Biochemist: The target is a STAS/SEC14 domain-containing protein from Polyangiaceae.

Target sequence: MHEPPSEGWKPFGSHTHRFEPPDVYFTRVNGNVTGDDMRTQVEAIRALSQRAGRPMFWLVDVSKMGTVSAEARQLAAAASKGEEQPILGGSFIFGASFTTRVVVGMLLRAVRLIKPAKQRPTVFVETEAQARAFLDEHRKRGMDKSPP

Starting minibinder: SIFIKQVESVLKQAQKELKKVKKLKKENKGNPIKVKVLEIVIQALEFIIKRDKQLLSAAKKGTIPLKDGKKELKDIANALNQVAEFVVWLMNQ

Co-folded model of the target and the binder:
């Protein structure tokens, strides 16, 4: 008999994820993130986006994150592209420790120099509440740009 | 101590990476976008080195509990891994 899964959270690899209607895909990272782990997430986001007819906001708890493989980083970057029909409205990441948070912020700035107009927003903050506040702000910004 | 040696090892790795990136910047002086990106990478590595040196000092003085020091070293090492992976990605662009 397997221990029943947590209500609302489903495992993938060592991690968990869930859909939070209407437009949030929420990941809790536990340990190392492989290319397969990232592919699972990108595929889930794509399916949810297609089903909902709108991009998903990616909410990520990285407080227990280990290493992230080069393949996983490439898959995440590809998923964040600002295409005609993007699958992501943005990524909102919380729980990173101080030094990592500062450094990743610098590297995201560097990516924008290479690909300035093609990346959906990625926000690194300390807490879930802060991440959700930025998510809400970006969601409202997308709605305000709607034509008649 | 074993922890101090671990902190010193990560510091040496960060300094080696900084030296490599400074060389890459010189080799790419004809590409202004790559120079700007490599300058940001250098700033990130200098920040990592500063944090590592601060941790080393605290560990030598005994002013940081071992559990907290290990957590901070893991954070510094994770940050360094992020930079190293970014440099690999950058060189493949």

Structural biologist: Every structure and binding outcome here is computed, not measured.

Biochemist: The first binder mutant is I33→L/V37→A/K74→R. In helix 2, I33 grazes target L113 and V37 rests on L113 and I114; K74, in helix 3, has no steady partner. What happens?

Structural biologist: Predicted binding is improved, making this the incumbent, the design that further replacements build on. A37 keeps target I114, L33 grazes L113 and I114, and R74 reaches G66. Binder N78 also gains a hydrogen bond to that glycine's backbone. Engaging this target loop may help, but no replacement can be credited alone.

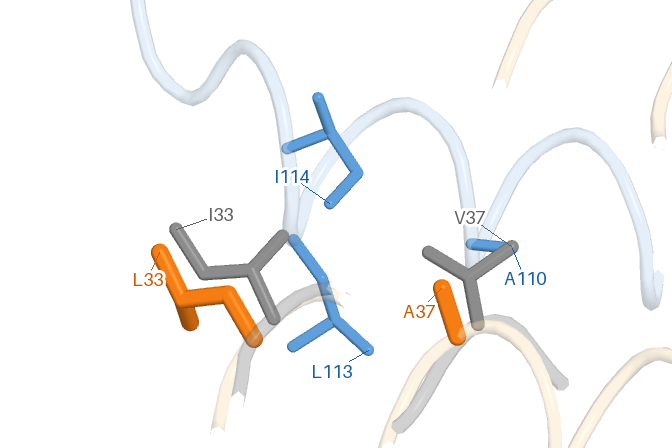
V37→A and I33→L near target A110, L113 and I114, with old side chains gray, new ones orange and target residues blue. The close-ups each come from a single predicted structure, whose polar contacts are dashed; the discussion ignores those that don't recur across predictions.

Biochemist: What about I48→Y/Q82→W/W89→L? I48 touches target V103, Q82 meets R73, and W89 lies against I114 and K115.

Structural biologist: Predicted binding is essentially unchanged, so the incumbent stays. Y48 only brushes target V103, W82 keeps R73, and L89 loses steady contact. A new backbone hydrogen bond between binder D75 and target T100 may offset the losses.

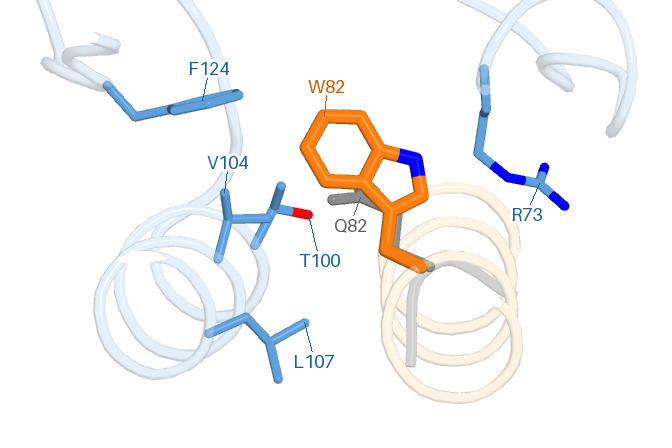
Q82→W near target R73, V104 and L107.

Biochemist: In Q6→A/F47→L/Q93→N, Q6 has no steady partner, F47 spans target F98, T99, V102 and V103, and the terminal Q93 touches I114. How does it fare?

Structural biologist: Predicted affinity decreases. N93 hydrogen-bonds to target K115, but L47 retains only V102. Leucine probably cannot cover this largely nonpolar patch as the aromatic ring does.

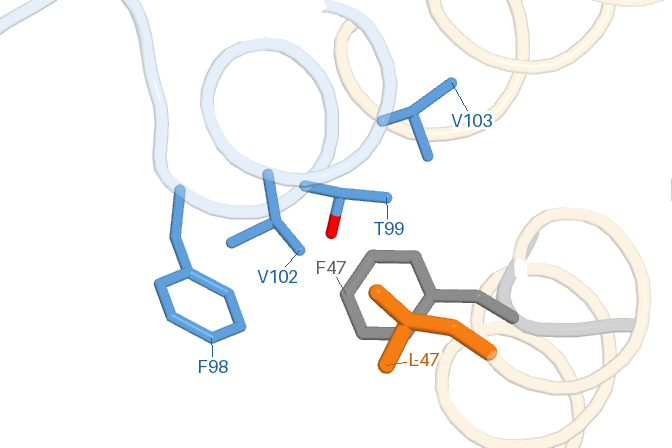
F47→L beside target F98, T99, V102 and V103.

Biochemist: And V41→F/I48→T/F86→N? V41 skims target L107, I48 meets V103, and F86, in helix 3, covers L107, A110 and V111.

Structural biologist: This is predicted to be very harmful. The mutant cannot be placed reliably, so its contacts are unknown. A small polar asparagine plausibly suits that hydrophobic surface poorly, though the other replacements may contribute.

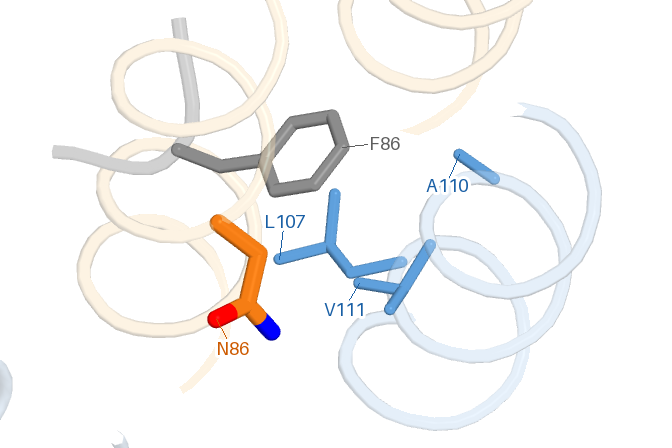
F86→N, overlaid on the incumbent's pose, near target L107, A110 and V111.

Biochemist: Take I40→E/R51→K/N78→R. I40 lies against target M106, R109 and A110, while R51 hydrogen-bonds to T99 and N78 to the G66 backbone.

Structural biologist: The set is predicted to be harmless, but is not kept. E40 forms a salt bridge with target R109 while losing M106, K51 hardly reaches T99, and R78 bonds to the M65 and G66 backbones. Gains and losses may cancel.

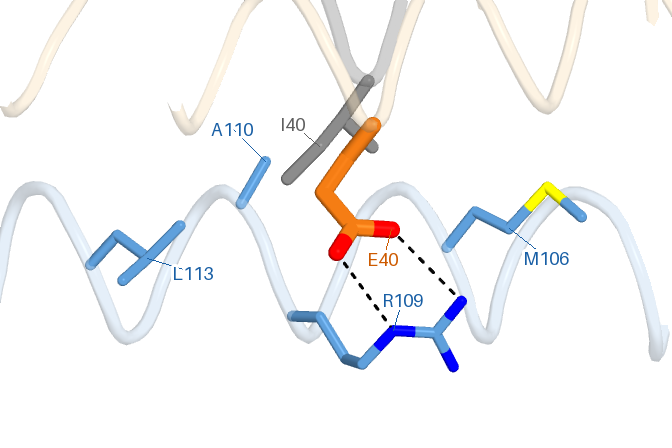
I40→E near target M106, R109 and A110.

Biochemist: What does A37→K do alone? The alanine sits against target I114.

Structural biologist: Predicted binding is reduced. Lysine touches target A110, L113 and I114, yet binder F47 loses V103, V83 loses L107, and N78 loses its loop bond. A long, charged side chain on this nonpolar patch may nudge the binder out of position.

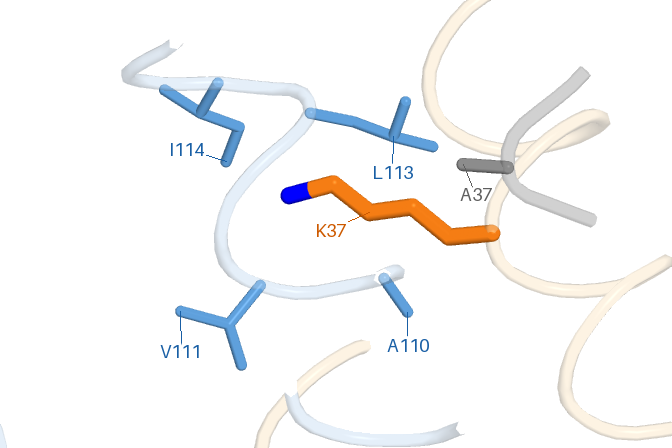
A37→K beside target A110, L113 and I114.

Biochemist: Binder L90 also rests on target I114. How about L90→H?

Structural biologist: Predicted affinity holds about level, and leucine stays. Histidine contacts target V111 and I114 and hydrogen-bonds to K115, but binder W89 loses I114 and K115. The neighbors seem to trade contacts.

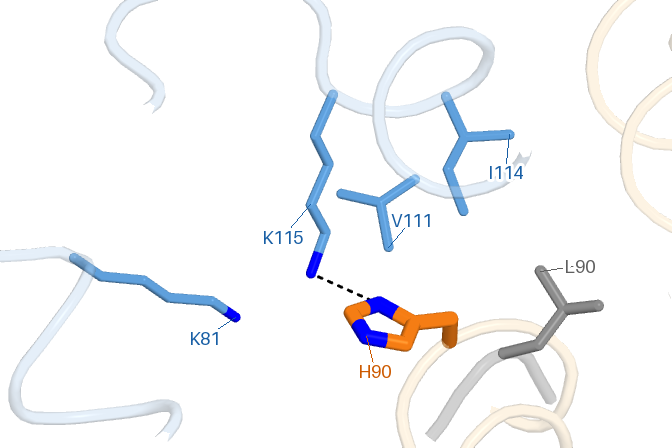
L90→H near target V111, I114 and K115.

Biochemist: Consider F47→I/E85→Q/F86→Y. F47 covers the patch around target V102, E85 touches A70 and forms a salt bridge with R73, and F86 covers L107, A110 and V111.

Structural biologist: The combination is predicted to be harmful. Y86 keeps its partners and adds a hydrogen bond to the target A110 backbone, but I47 contacts only M106 and Q85 loses the salt bridge. Losing the ring at 47, the charge at 85, or both could explain it.

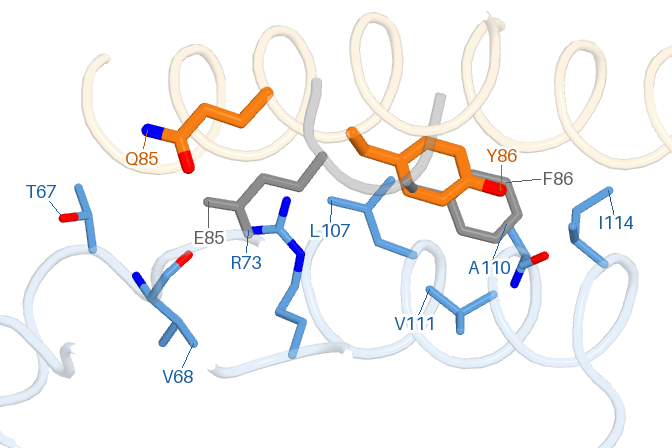
F86→Y and E85→Q near target R73, L107, A110 and V111.

Biochemist: Q93→G removes the terminal side chain that touches target I114. Does that matter?

Structural biologist: It is predicted to be harmless, and the incumbent stands. Glycine has no steady partner, suggesting that this contact contributes little.

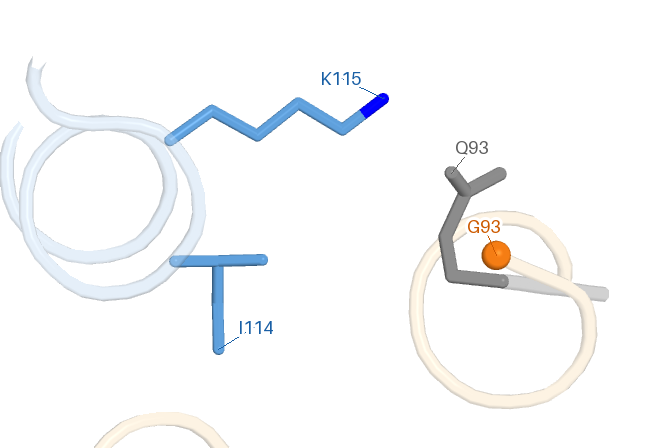
Q93→G near target I114 and K115.

Biochemist: What of I40→W/F47→P/R74→V? I40 meets target M106, R109 and A110, F47 the V102 patch, and R74 the loop at G66.

Structural biologist: Predicted affinity decreases sharply. W40 trades target M106 for L113 and V74 touches G66 and T67, while P47 only skims its patch and binder R51 loses its T99 bond. Proline is the likeliest cause, since it removes the aromatic ring and tends to disrupt helices.

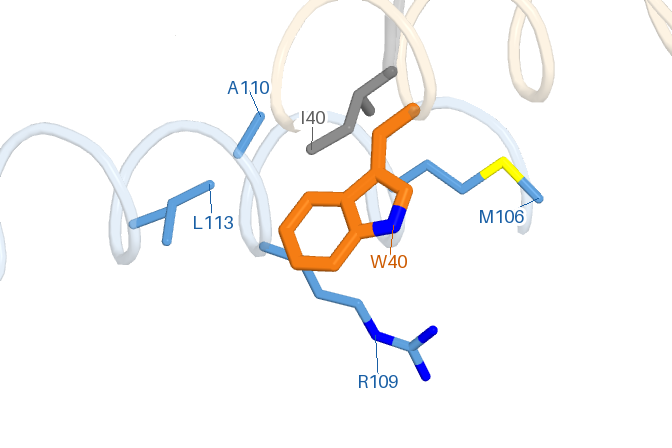
I40→W near target M106, R109, A110 and L113.

Biochemist: Binder Q82, in helix 3, leans on target R73. What follows from Q82→M?

Structural biologist: Predicted affinity increases, and this becomes the incumbent. Methionine settles against target V104 instead. Its flexible, nonpolar chain probably suits that hydrophobic spot, which tryptophan here does not engage.

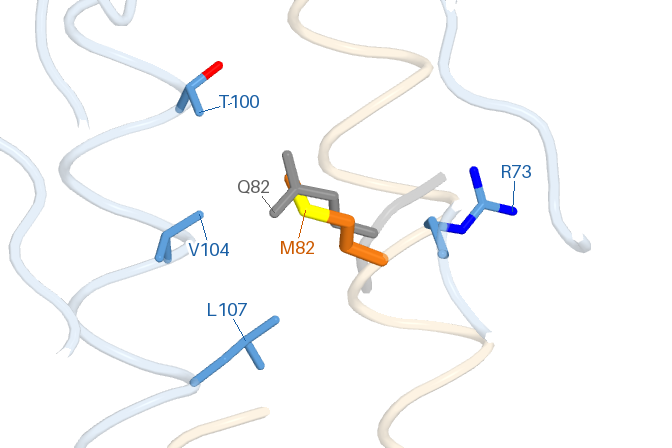
Q82→M near target R73, V104 and L107.

Biochemist: And E85→D, shortening the acid that pairs with target R73?

Structural biologist: It is predicted to be helpful and joins the incumbent. Aspartate keeps the salt bridge, and binder N81 now touches target R73 too. The shorter side chain may draw the arginine closer to helix 3.

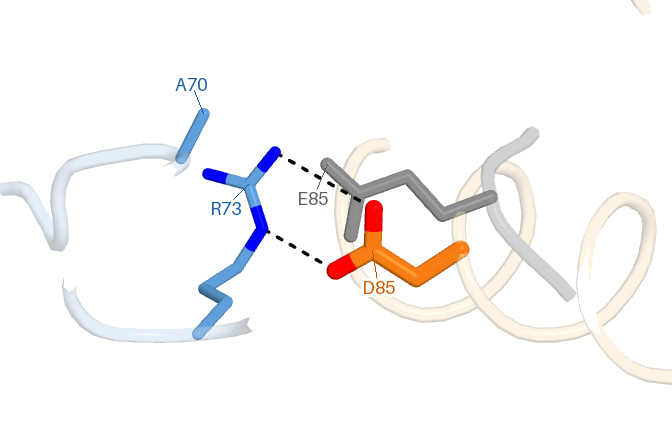
E85→D beside target A70 and R73.

Biochemist: Binder R51 now touches target F98 and hydrogen-bonds to T99. How does R51→L compare?

Structural biologist: Predicted binding is about unchanged, so arginine stays. Leucine rests against target T99 without the hydrogen bond, which therefore seems dispensable.

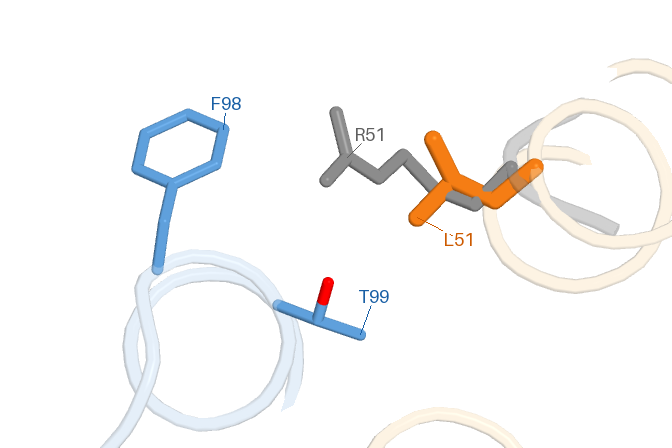
R51→L beside target F98 and T99.

Biochemist: Next is I40→K/Q43→D/I48→L, all in helix 2. I40 contacts target M106, R109 and A110, Q43 grazes M106 and R109, and I48 meets V103.

Structural biologist: These are predicted to be harmless, without displacing the incumbent. K40 keeps only target A110, but D43 picks up M106 and L48 holds V103, which may preserve enough packing.

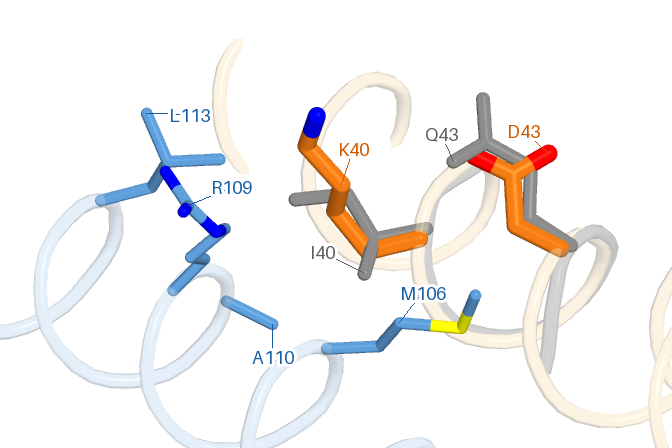
I40→K and Q43→D near target M106, R109 and A110.

Biochemist: What about I40→W/N78→L/D85→M? I40 has those same partners, N78 bonds to the target G66 backbone, and D85 pairs with R73.

Structural biologist: Predicted binding is reduced. W40 keeps its partners, L78 touches target V62, M65 and T100, and M85 touches V68 and R73. However, the salt bridge disappears, along with the loop hydrogen bonds from binder positions 74 and 78. Nonpolar contact apparently fails to replace these polar links.

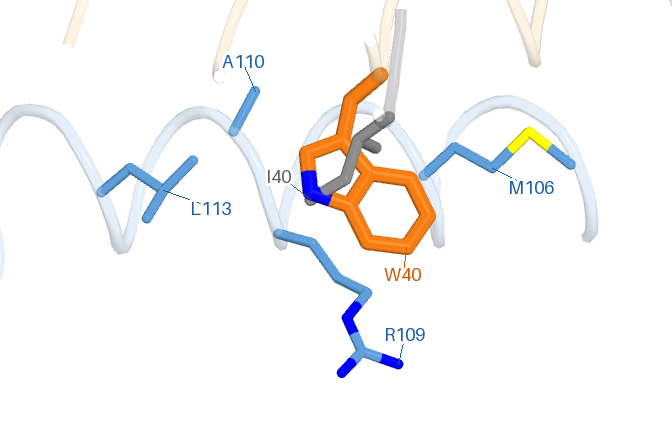
I40→W beside target M106, R109 and A110.

Biochemist: N78→T changes only the asparagine that bonds to target G66. What is the effect?

Structural biologist: It is predicted to be harmful. Threonine makes no steady contact, and binder R74 loses its bond to the target M65 backbone. Threonine is polar but probably too short to reach the loop as asparagine and arginine do.

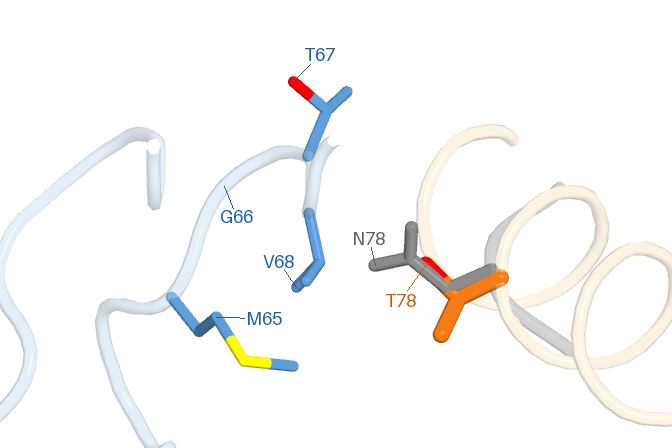
N78→T near target M65, G66, T67 and V68.

Biochemist: In L33→I/K36→V/F86→M, L33 grazes target L113 and I114, K36 grazes L113, and F86 covers L107, A110 and V111. How does that go?

Structural biologist: Predicted binding is roughly unchanged, and the incumbent remains. I33 and V36 sit more firmly on target L113, and M86 keeps the ring's partners. Position 86 may need hydrophobic bulk more than aromaticity.

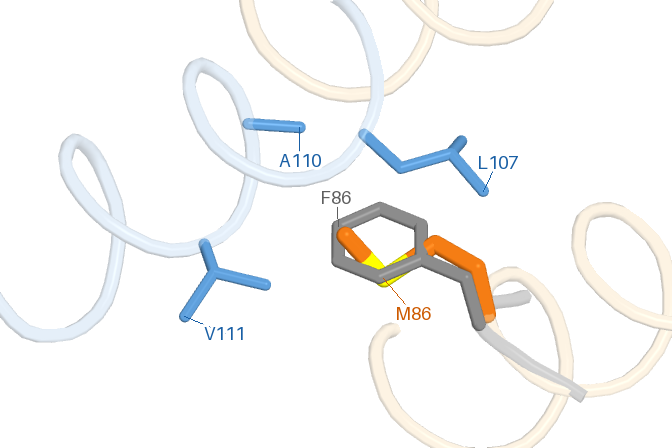
F86→M beside target L107, A110 and V111.

Biochemist: And K36→Q/Q43→M/R51→L? K36 skims target L113, Q43 skims M106 and R109, and R51 contacts F98 and T99.

Structural biologist: The mutant is predicted to be harmless and is not carried forward. Q36 and M43 remain marginal contacts, and L51 again rests on target T99. These positions seem tolerant.

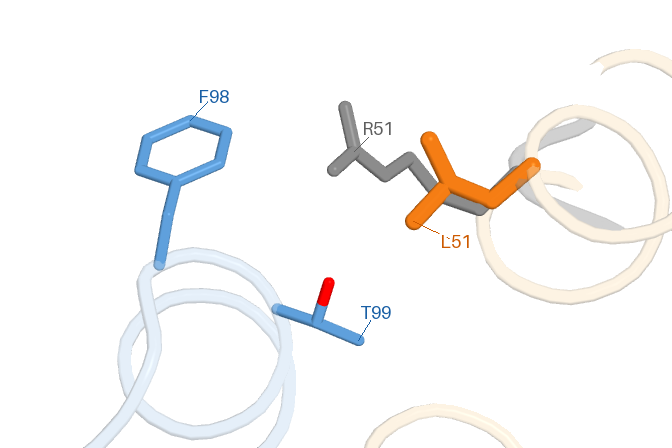
R51→L near target F98 and T99.

Biochemist: Which design is best overall?

Structural biologist: The one carrying I33→L/V37→A/K74→R/Q82→M/E85→D. Its predicted binding is greatly improved over the start, and its interface is modelled with confidence.

Final sequence: SIFIKQVESVLKQAQKELKKVKKLKKENKGNPLKVKALEIVIQALEFIIKRDKQLLSAAKKGTIPLKDGKKELRDIANALNMVADFVVWLMNQ

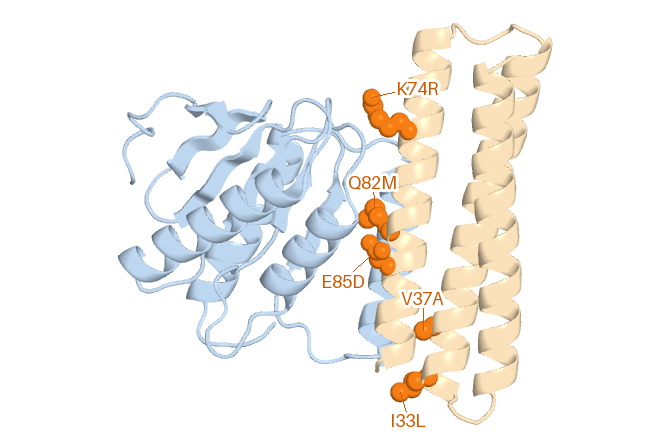
The whole final complex, with the target pale blue, the binder pale orange and side chains that differ from the start as orange spheres.

Biochemist: So what does this target want from a binder?

Structural biologist: The predictions favor two helices laying nonpolar side chains along the target's helical stretch from F98 to I114. That means phenylalanine at binder position 47, methionine at 82 against target V104 and F124, and phenylalanine or methionine at 86, though the evidence for 47 and 86 comes from combined replacements. A small nonpolar residue suits binder position 37.

Beside that surface, they favor polar links: aspartate at binder position 85 for target R73, and a hydrogen-bond donor at 78 long enough to reach the G66 backbone, with binder R74 alongside. Binder positions 36, 40, 43, 51, 90 and 93 appear more forgiving. The predictions argue against lysine at 37 and threonine at 78 and, less directly, against losing the ring at 47, removing the charge at 85 or placing asparagine at 86.